The target is the UPF0102 protein E6K49_11195 from a Gammaproteobacteria bacterium: MLTARQRIGRRAEDIAAEFLHAKGLAVLERNYRRRLGELDVIARQGDVLVIAEVRTRASDAYGGAAASVNARKQRRLIRAAAQLIQQRKNLARLRVRFDVIVVSEPDAEKPRVEWIQHAFQA

The starting design is a 66-residue minibinder: PSEEEREEAKRPEAKYIAIIFSFYIRERRKAGVLTPGRRAEARGLIEEFAKDFPQIRDPTLKVLNQ

Predicted structure:
């Protein structure tokens, strides 16, 4: 049985994946997990491998801080991406981009989605 | 495992870390958004990775300083 937080996170991830698909990206994998880190959504946009971190907000009241990726998280994302590419050599030729997708009110009828590309410096 | 075996296990990961950094730096420079502040942050992150993967330091700093 999922907690309320786990249900909200799962819904936000579904919304984020559907959003990226609607934008024309090929969603390759979700919830990629290794010993050293995890990646929420892995997608491809042409010759770019997009690593998207999904975040949630209960309301639409505040956006700036939710978009940032701190140095510790950046380190973990880079390590996890390196491991992914090590396992899937066909992705090694792609350029890597780290994005954040902020899903506001994921339980609402029309959740708001904010897509921050190149998000290491929000 | 020996120190040599531990270092050998890290070699493939370090290679891809360096590749990711190089692409990240080159893309930001190409886009004109590699500000002094962003350079400093990239340098700090490179140094953090170099603690575990010292072989990535010089190649990635070379790309950063281009």
């Amino acid at each position: 049985m999922l907690t309320a937080r786990q249900r909200i996170g799962r819904r936000a991830e579904d919304i984020a994946a559907e959003f990226l698909h609607a934008k024309g990206l090929a969603v390759l994998e979700r919830n990629y997990r290794r010993r050293l880190g995890e990646l929420d959504v892995i997608a491809r946009q042409g010759d770019v491998l997009v690593i998207a971190e999904v975040r949630t907000r209960a309301s639409d009241a505040y956006g700036g801080a939710a978009a940032s990726v701190n140095a510790r998280k950046q380190r973990r994302l880079i390590r996890a991406a390196a491991q992914l590419i090590q396992q899937r050599k066909n992705l090694a030729r792609l350029r890597v981009r780290f994005d954040v997708i902020v899903v506001s009110e994921p339980d609402a009828e029309k959740p708001r989605v904010e897509w921050i590309q190149h998000a290491f410096q929000a | 495992p020996s120190e040599e075996e531990r270092e050998e296990a890290k070699r493939p990961e370090a290679k891809y870390i360096a590749i990711i950094f190089s692409f990240y730096i080159r893309e930001r420079r190409k886009a004109g958004v590699l500000t002094p502040g962003r350079r400093a942050e990239a340098r700090g992150l490179i140094e953090e990775f170099a603690k575990d993967f010292p072989q990535i330091r010089d190649p990635t700093l070379k790309v950063l300083n281009q």

The target site has a helical side, where nonpolar I78, A81, A82 and I85 lie among Q74, R75, R79, Q86 and K89. It also includes a strand carrying R95, V96 and F98, and a loop carrying H118, F120 and Q121. All structures and binding effects described here are computed, and none is measured. Each step makes one or two substitutions in the parent, the best binder so far, and is judged against it.

Problem: If we make P12I in the binder's first helix, do we lose affinity?

Solution: No, predicted affinity stays about the same. Isoleucine supplies the backbone NH that proline lacks, along with a larger nonpolar side chain, but neither version can be placed reliably on the target. The starting design remains the parent.

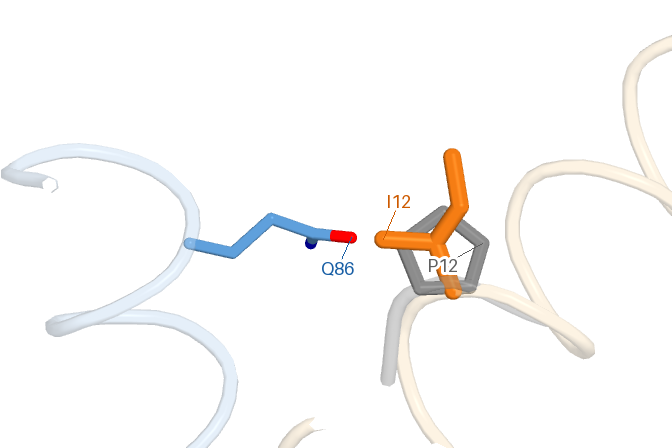
P12I is shown near target Q86, with the old side chain in gray, the new one in orange and the target residue in blue. Here and below, any dashes link polar atoms that lie close in one sampled model; the text goes by what most predictions agree on, which may be fewer bonds.

Problem: Does F53E, in a binder loop, affect how the binder binds the target?

Solution: It seems to: predicted binding weakens, so F53 stays. Trading an aromatic ring for a charged group may remove nonpolar packing, perhaps within the binder itself, though there are no dependable contacts to confirm it.

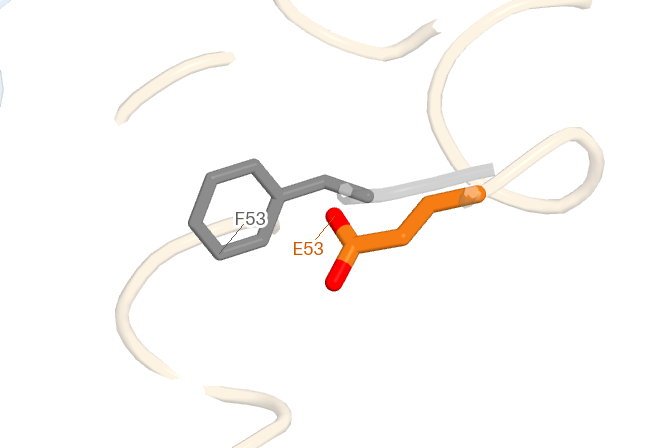
F53E is shown with the parent laid onto the variant's pose and no target residue near enough to draw.

Problem: Would you keep the I20W variant, altered in the first helix, or drop it?

Solution: Drop it; modelled binding suffers. Tryptophan is also hydrophobic, but its double ring needs far more room than isoleucine does. A poor fit is plausible, although the docking is uncertain with either residue.

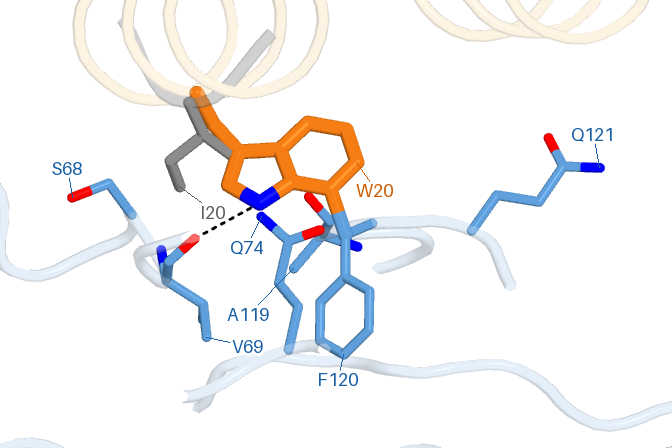
An overlay shows I20W with target S68, V69, Q74, A119, F120 and Q121.

Problem: Does R28V, late in the first helix, improve binding, or is it a liability?

Solution: It is a predicted liability and is set aside. Valine is short and branches next to the backbone, which helices tend to disfavor. Either feature could matter, but neither model settles what this position touches.

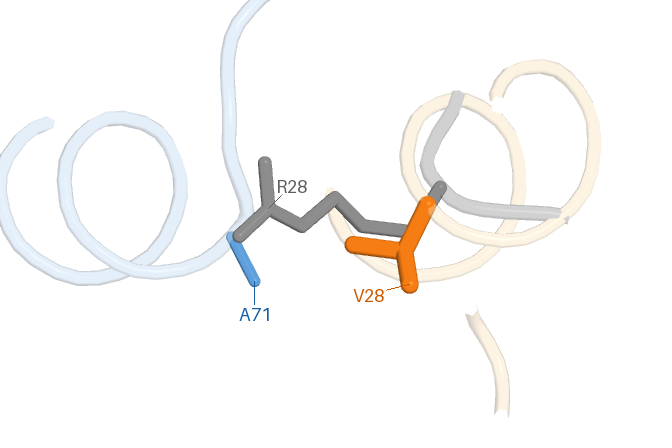
An overlay shows R28V beside target A71.

Problem: Can you tell me whether E13D in the first helix, together with E41T in the second, improves or worsens binding?

Solution: The pair worsens computed binding. Aspartate holds the negative charge on a shorter arm, while threonine removes a charge, and both suit a helix less well than glutamate. The loss cannot be assigned to either alone, and neither is kept.

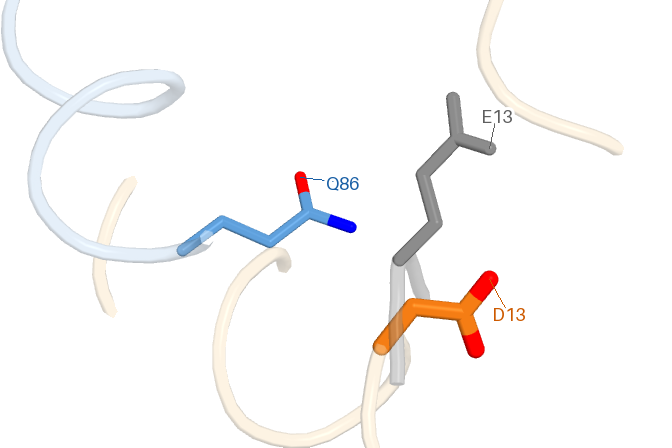
An overlay shows E13D near target Q86.

Problem: If we make F21Y in the first helix and R38K in the second, do we lose affinity?

Solution: Yes, predicted affinity falls, and the parent stands. Both substitutions look conservative, yet one puts a hydroxyl on a nonpolar ring and the other leaves the positive charge with fewer hydrogen-bonding options. Without a trustworthy complex, the cause stays open.

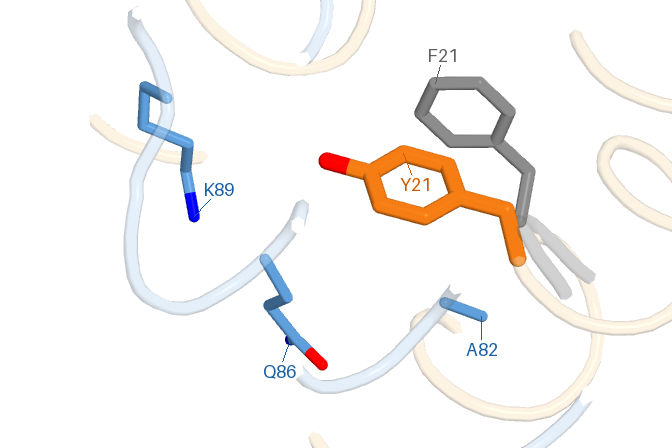
An overlay shows F21Y with target A82, Q86 and K89.

Problem: Does R28E affect how the binder binds the target?

Solution: It appears to: modelled binding weakens, and the variant is dropped. The reversal puts an acid directly after the binder's own E27 in the first helix. Extra negative charge may be unwelcome here, though no reliable target contact shows why.

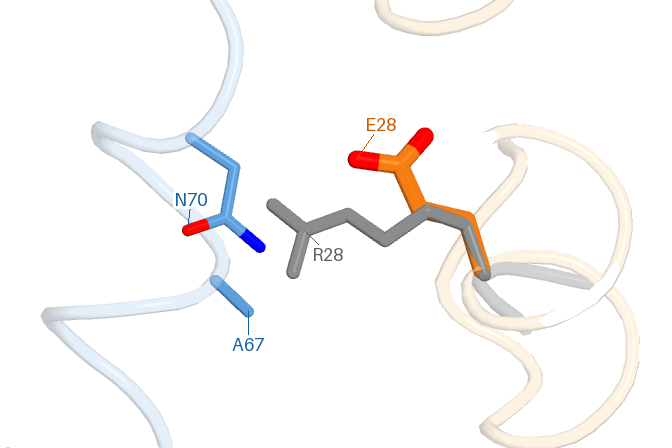
An overlay shows R28E with target A67 and N70.

Problem: Would you keep the F53I variant or drop it?

Solution: Drop it; binding is expected to suffer. Isoleucine keeps this loop position nonpolar, yet like glutamate it falls short of phenylalanine. That suggests hydrophobicity alone is not enough and that the ring's size or shape matters.

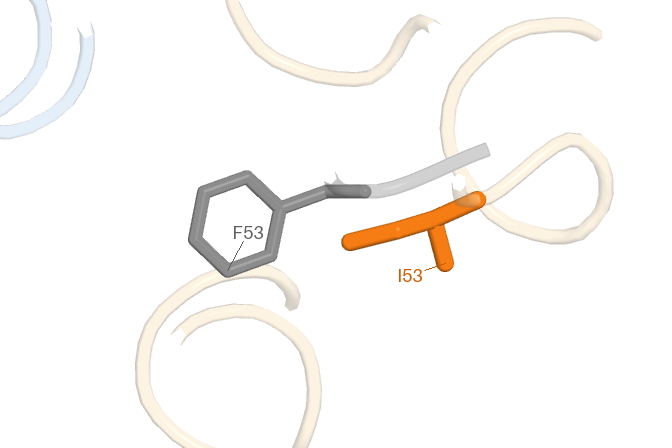
An overlay shows F53I, with no target residue close enough to draw.

Problem: Does I20Y improve binding, or is it a liability?

Solution: It is a liability in the prediction, so I20 stays. Tyrosine, like tryptophan, puts a broad ring on the first helix in place of a compact aliphatic group. The position may have little room for one, though the binder's placement remains unresolved.

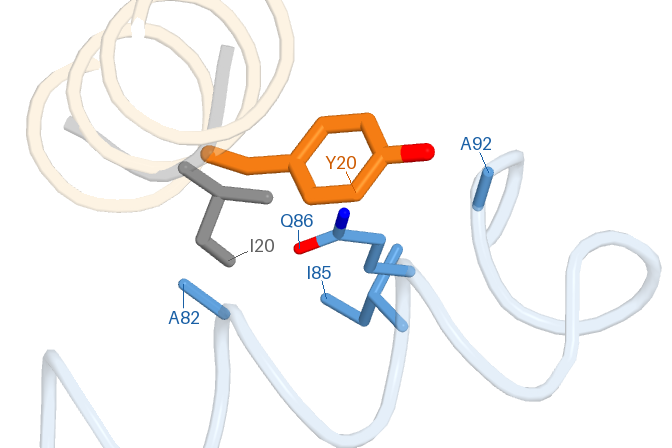
An overlay shows I20Y with target A82, I85, Q86 and A92.

Problem: Can you tell me whether E13D with I17A, both in the first helix, improves or worsens binding?

Solution: The pair worsens predicted binding and is discarded. It shortens side chains one turn apart on the same helical face, which could cost reach and packing. E13D has now appeared in two weaker variants, but never by itself, so its share is unknown.

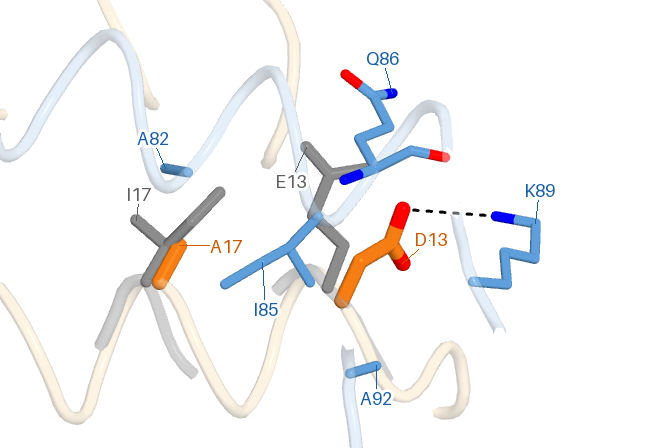
An overlay shows E13D and I17A with target A82, I85, Q86, K89 and A92.

Problem: If we make F21L in the first helix and D58K in the third, do we lose affinity?

Solution: Yes, computed affinity drops, and the parent is unchanged. Leucine offers less nonpolar surface than phenylalanine, and lysine reverses a charge. The uncertain docking cannot separate these effects.

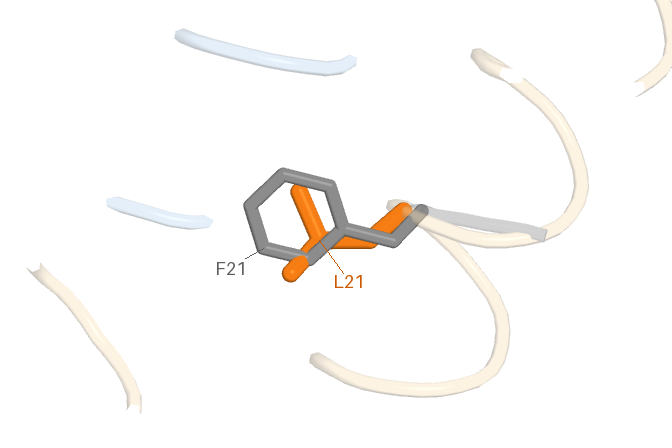
An overlay shows F21L, with no target residue within drawing range.

Problem: Does pairing I17L in the first helix with R38Y in the second affect binding?

Solution: It seems to: predicted binding weakens, so neither is carried forward. Leucine only moves a branch point, whereas tyrosine replaces a flexible cation with a neutral ring. The second change is chemically larger, but that does not establish it as the cause.

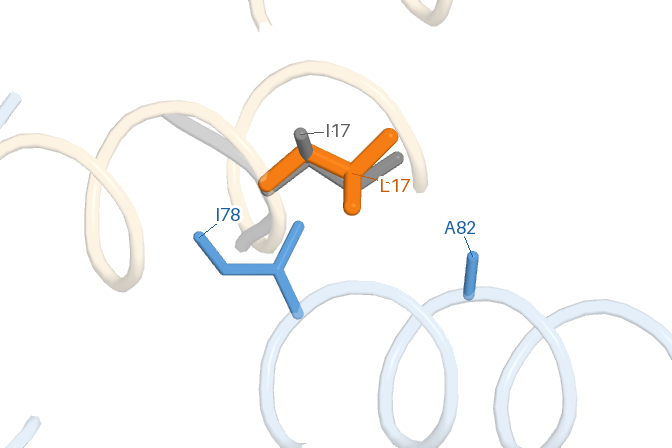
An overlay shows I17L with target I78 and A82.

Problem: Would you keep or drop the variant with I20V in the first helix and E41N in the second?

Solution: Drop it; modelled binding suffers. Valine trims a carbon from isoleucine, and asparagine is a short, neutral residue with a low preference for helices. Lost packing or a less stable helix could each contribute.

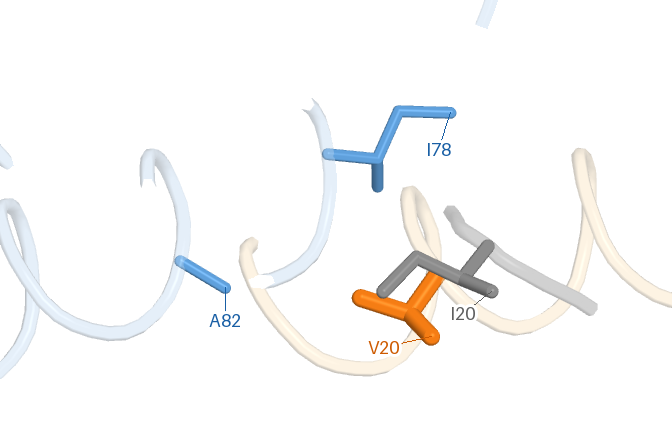
An overlay shows I20V with target I78 and A82.

Problem: Does F49Q, in the second helix, improve binding, or is it a liability?

Solution: It is a predicted liability, and F49 stays. Glutamate's amide relative, glutamine, sits comfortably in helices, so the missing aromatic surface is a likelier cause than backbone strain. These models are too uncertain to name the ring's partner.

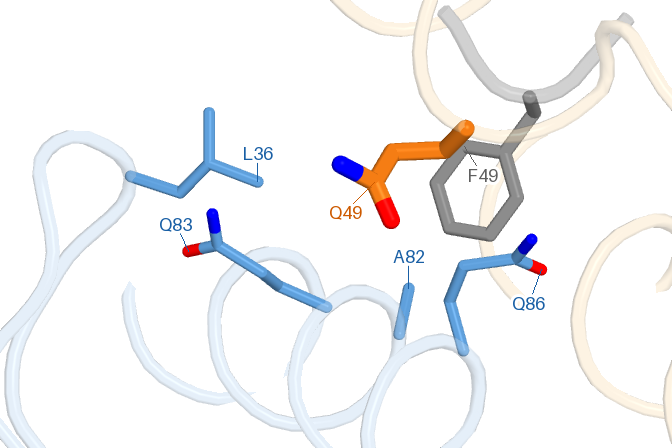
An overlay shows F49Q with target L36, A82, Q83 and Q86.

Problem: Can you tell me whether F53W improves or worsens binding to the target?

Solution: It worsens computed binding and is left behind. An acid, a branched hydrophobe and a larger aromatic all fare worse than phenylalanine in this loop. A specific fit for the phenyl ring is a reasonable inference, though no target contact explains it.

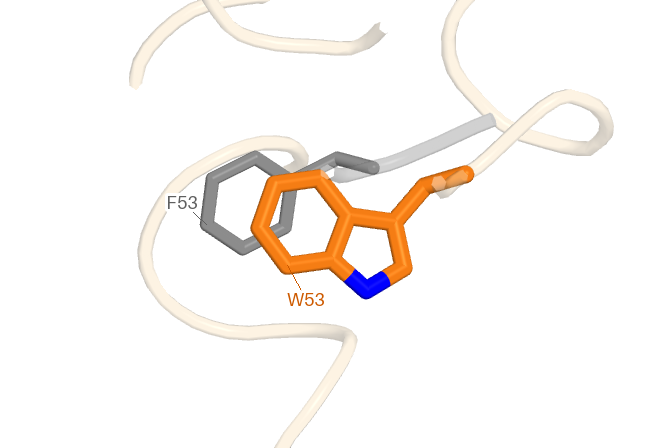
An overlay shows F53W, with no target residue near enough to appear.

Problem: If we make E27D in the first helix and E41H in the second, do we lose affinity?

Solution: No, predicted affinity rises greatly, and this variant becomes the parent. Where the starting design has no well-defined placement, the binder now makes identifiable contacts. Its D27 forms a salt bridge with target R95, while its H41 hydrogen-bonds to target Q74 and rests against Q121.

Aspartate may hold the charge at a better distance from the arginine than the longer glutamate does. Histidine offers both polar ring atoms and a flat face, a combination that threonine and asparagine lack. The two may anchor different parts of the site, but they arrive together and neither earns the credit alone.

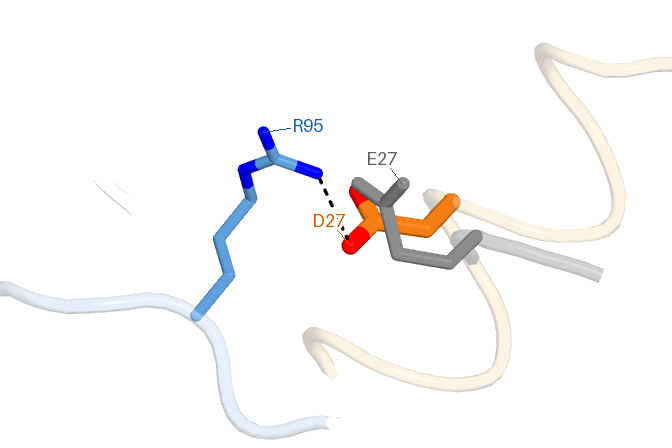
E27D is shown with target R95.

Problem: Does D52Y, at the end of the second helix, affect how the binder binds the target?

Solution: It seems to: predicted binding weakens sharply, and D52 stays. The aspartate has no consistent contact with the target, yet with tyrosine the binder no longer docks reliably. No lost contact at this position explains that. The bulky ring or the missing charge may disturb the binder's local structure or its approach to the target.

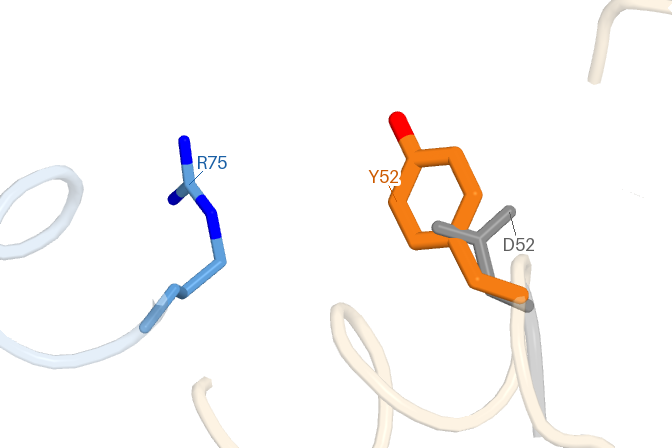
D52Y is shown with target R75.

Problem: Would you keep the R28L variant or drop it?

Solution: Keep it; modelled binding improves, making it the new parent. Arginine and leucine at this first-helix position both lie against target H118, so the partner is unchanged. Leucine may cover the histidine ring well without bringing a charge into the contact. That would fit the poorer results for charged glutamate and for shorter, less helix-friendly valine, although those come from a different parent.

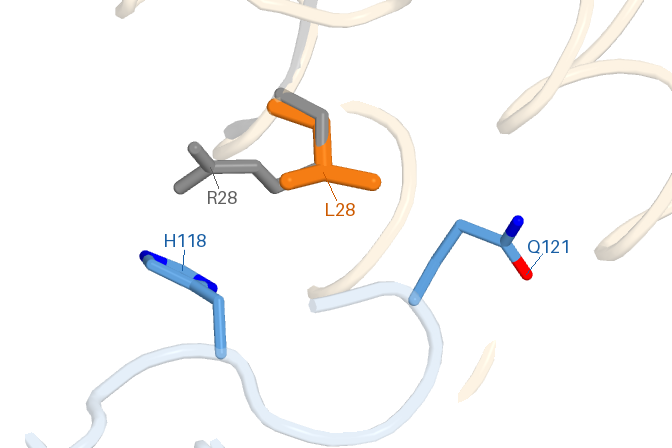
R28L is shown with target H118 and Q121.

Problem: Does P12I, made on the parent carrying D27, L28 and H41, improve binding, or is it a liability?

Solution: It improves predicted binding greatly and is kept. Isoleucine leans on target Q86 just as proline does, but contacts shift farther along the first helix. Binder I19 gains packing against target I85, and binder F23 against target R93 and L94. Meanwhile binder I17 leaves target I78, and binder I20 leaves target V96 and F98.

Replacing the rigid proline may let the helix settle differently along the site. The same substitution is about neutral in the starting design, so its benefit seems to depend on an interface that is already in place.

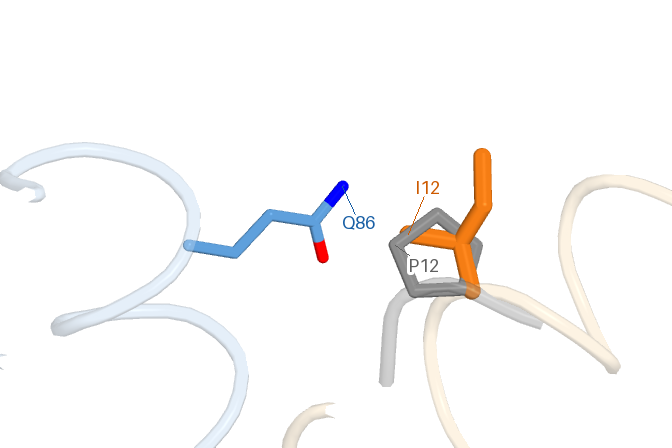
P12I is shown with target Q86.

The best design overall carries P12I, E27D, R28L and E41H, and is predicted to bind far better than the start: PSEEEREEAKRIEAKYIAIIFSFYIRDLRKAGVLTPGRRAHARGLIEEFAKDFPQIRDPTLKVLNQ

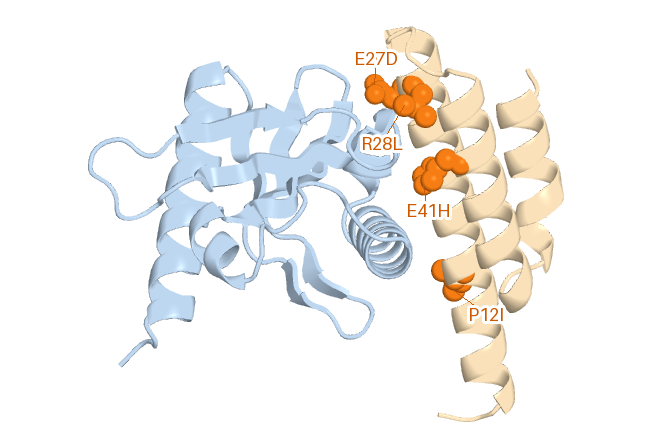
The whole final complex is shown with the target in pale blue, the binder in pale orange and the side chains that differ from the start as orange spheres.

The predictions favor a binder that lays a long, largely nonpolar helical face across the site. In the confidently modelled final complex, binder Y16, I19, I20 and F21 together cover target I78, A81, A82 and I85, with binder I12 against target Q86. Binder Y24 meets target F98 and F120. Binder F23 lies along target R93, L94 and R95 and makes a backbone-to-backbone hydrogen bond with V96. From the second helix, L45 and F49 add nonpolar cover over target I78. Several of these positions are never varied, so their roles rest on the modelled structure alone.

Around this core, the predictions favor matched polar groups. Acids at binder positions 13 and 27 pair with target R79 and R95, respectively. Binder H41 hydrogen-bonds to target Q74, and binder R38 to the backbone of target H118 and Q121. Against the H118 residue itself, leucine is the preferred choice among those tried at binder position 28.

The predictions disfavor large aromatics at binder position 20, valine or glutamate at 28, glutamine at 49, tyrosine at 52 and every replacement tried for F53. Positions 52 and 53 deserve care even though neither grips the target. At position 12, isoleucine is favored over proline once the rest of the interface is in place.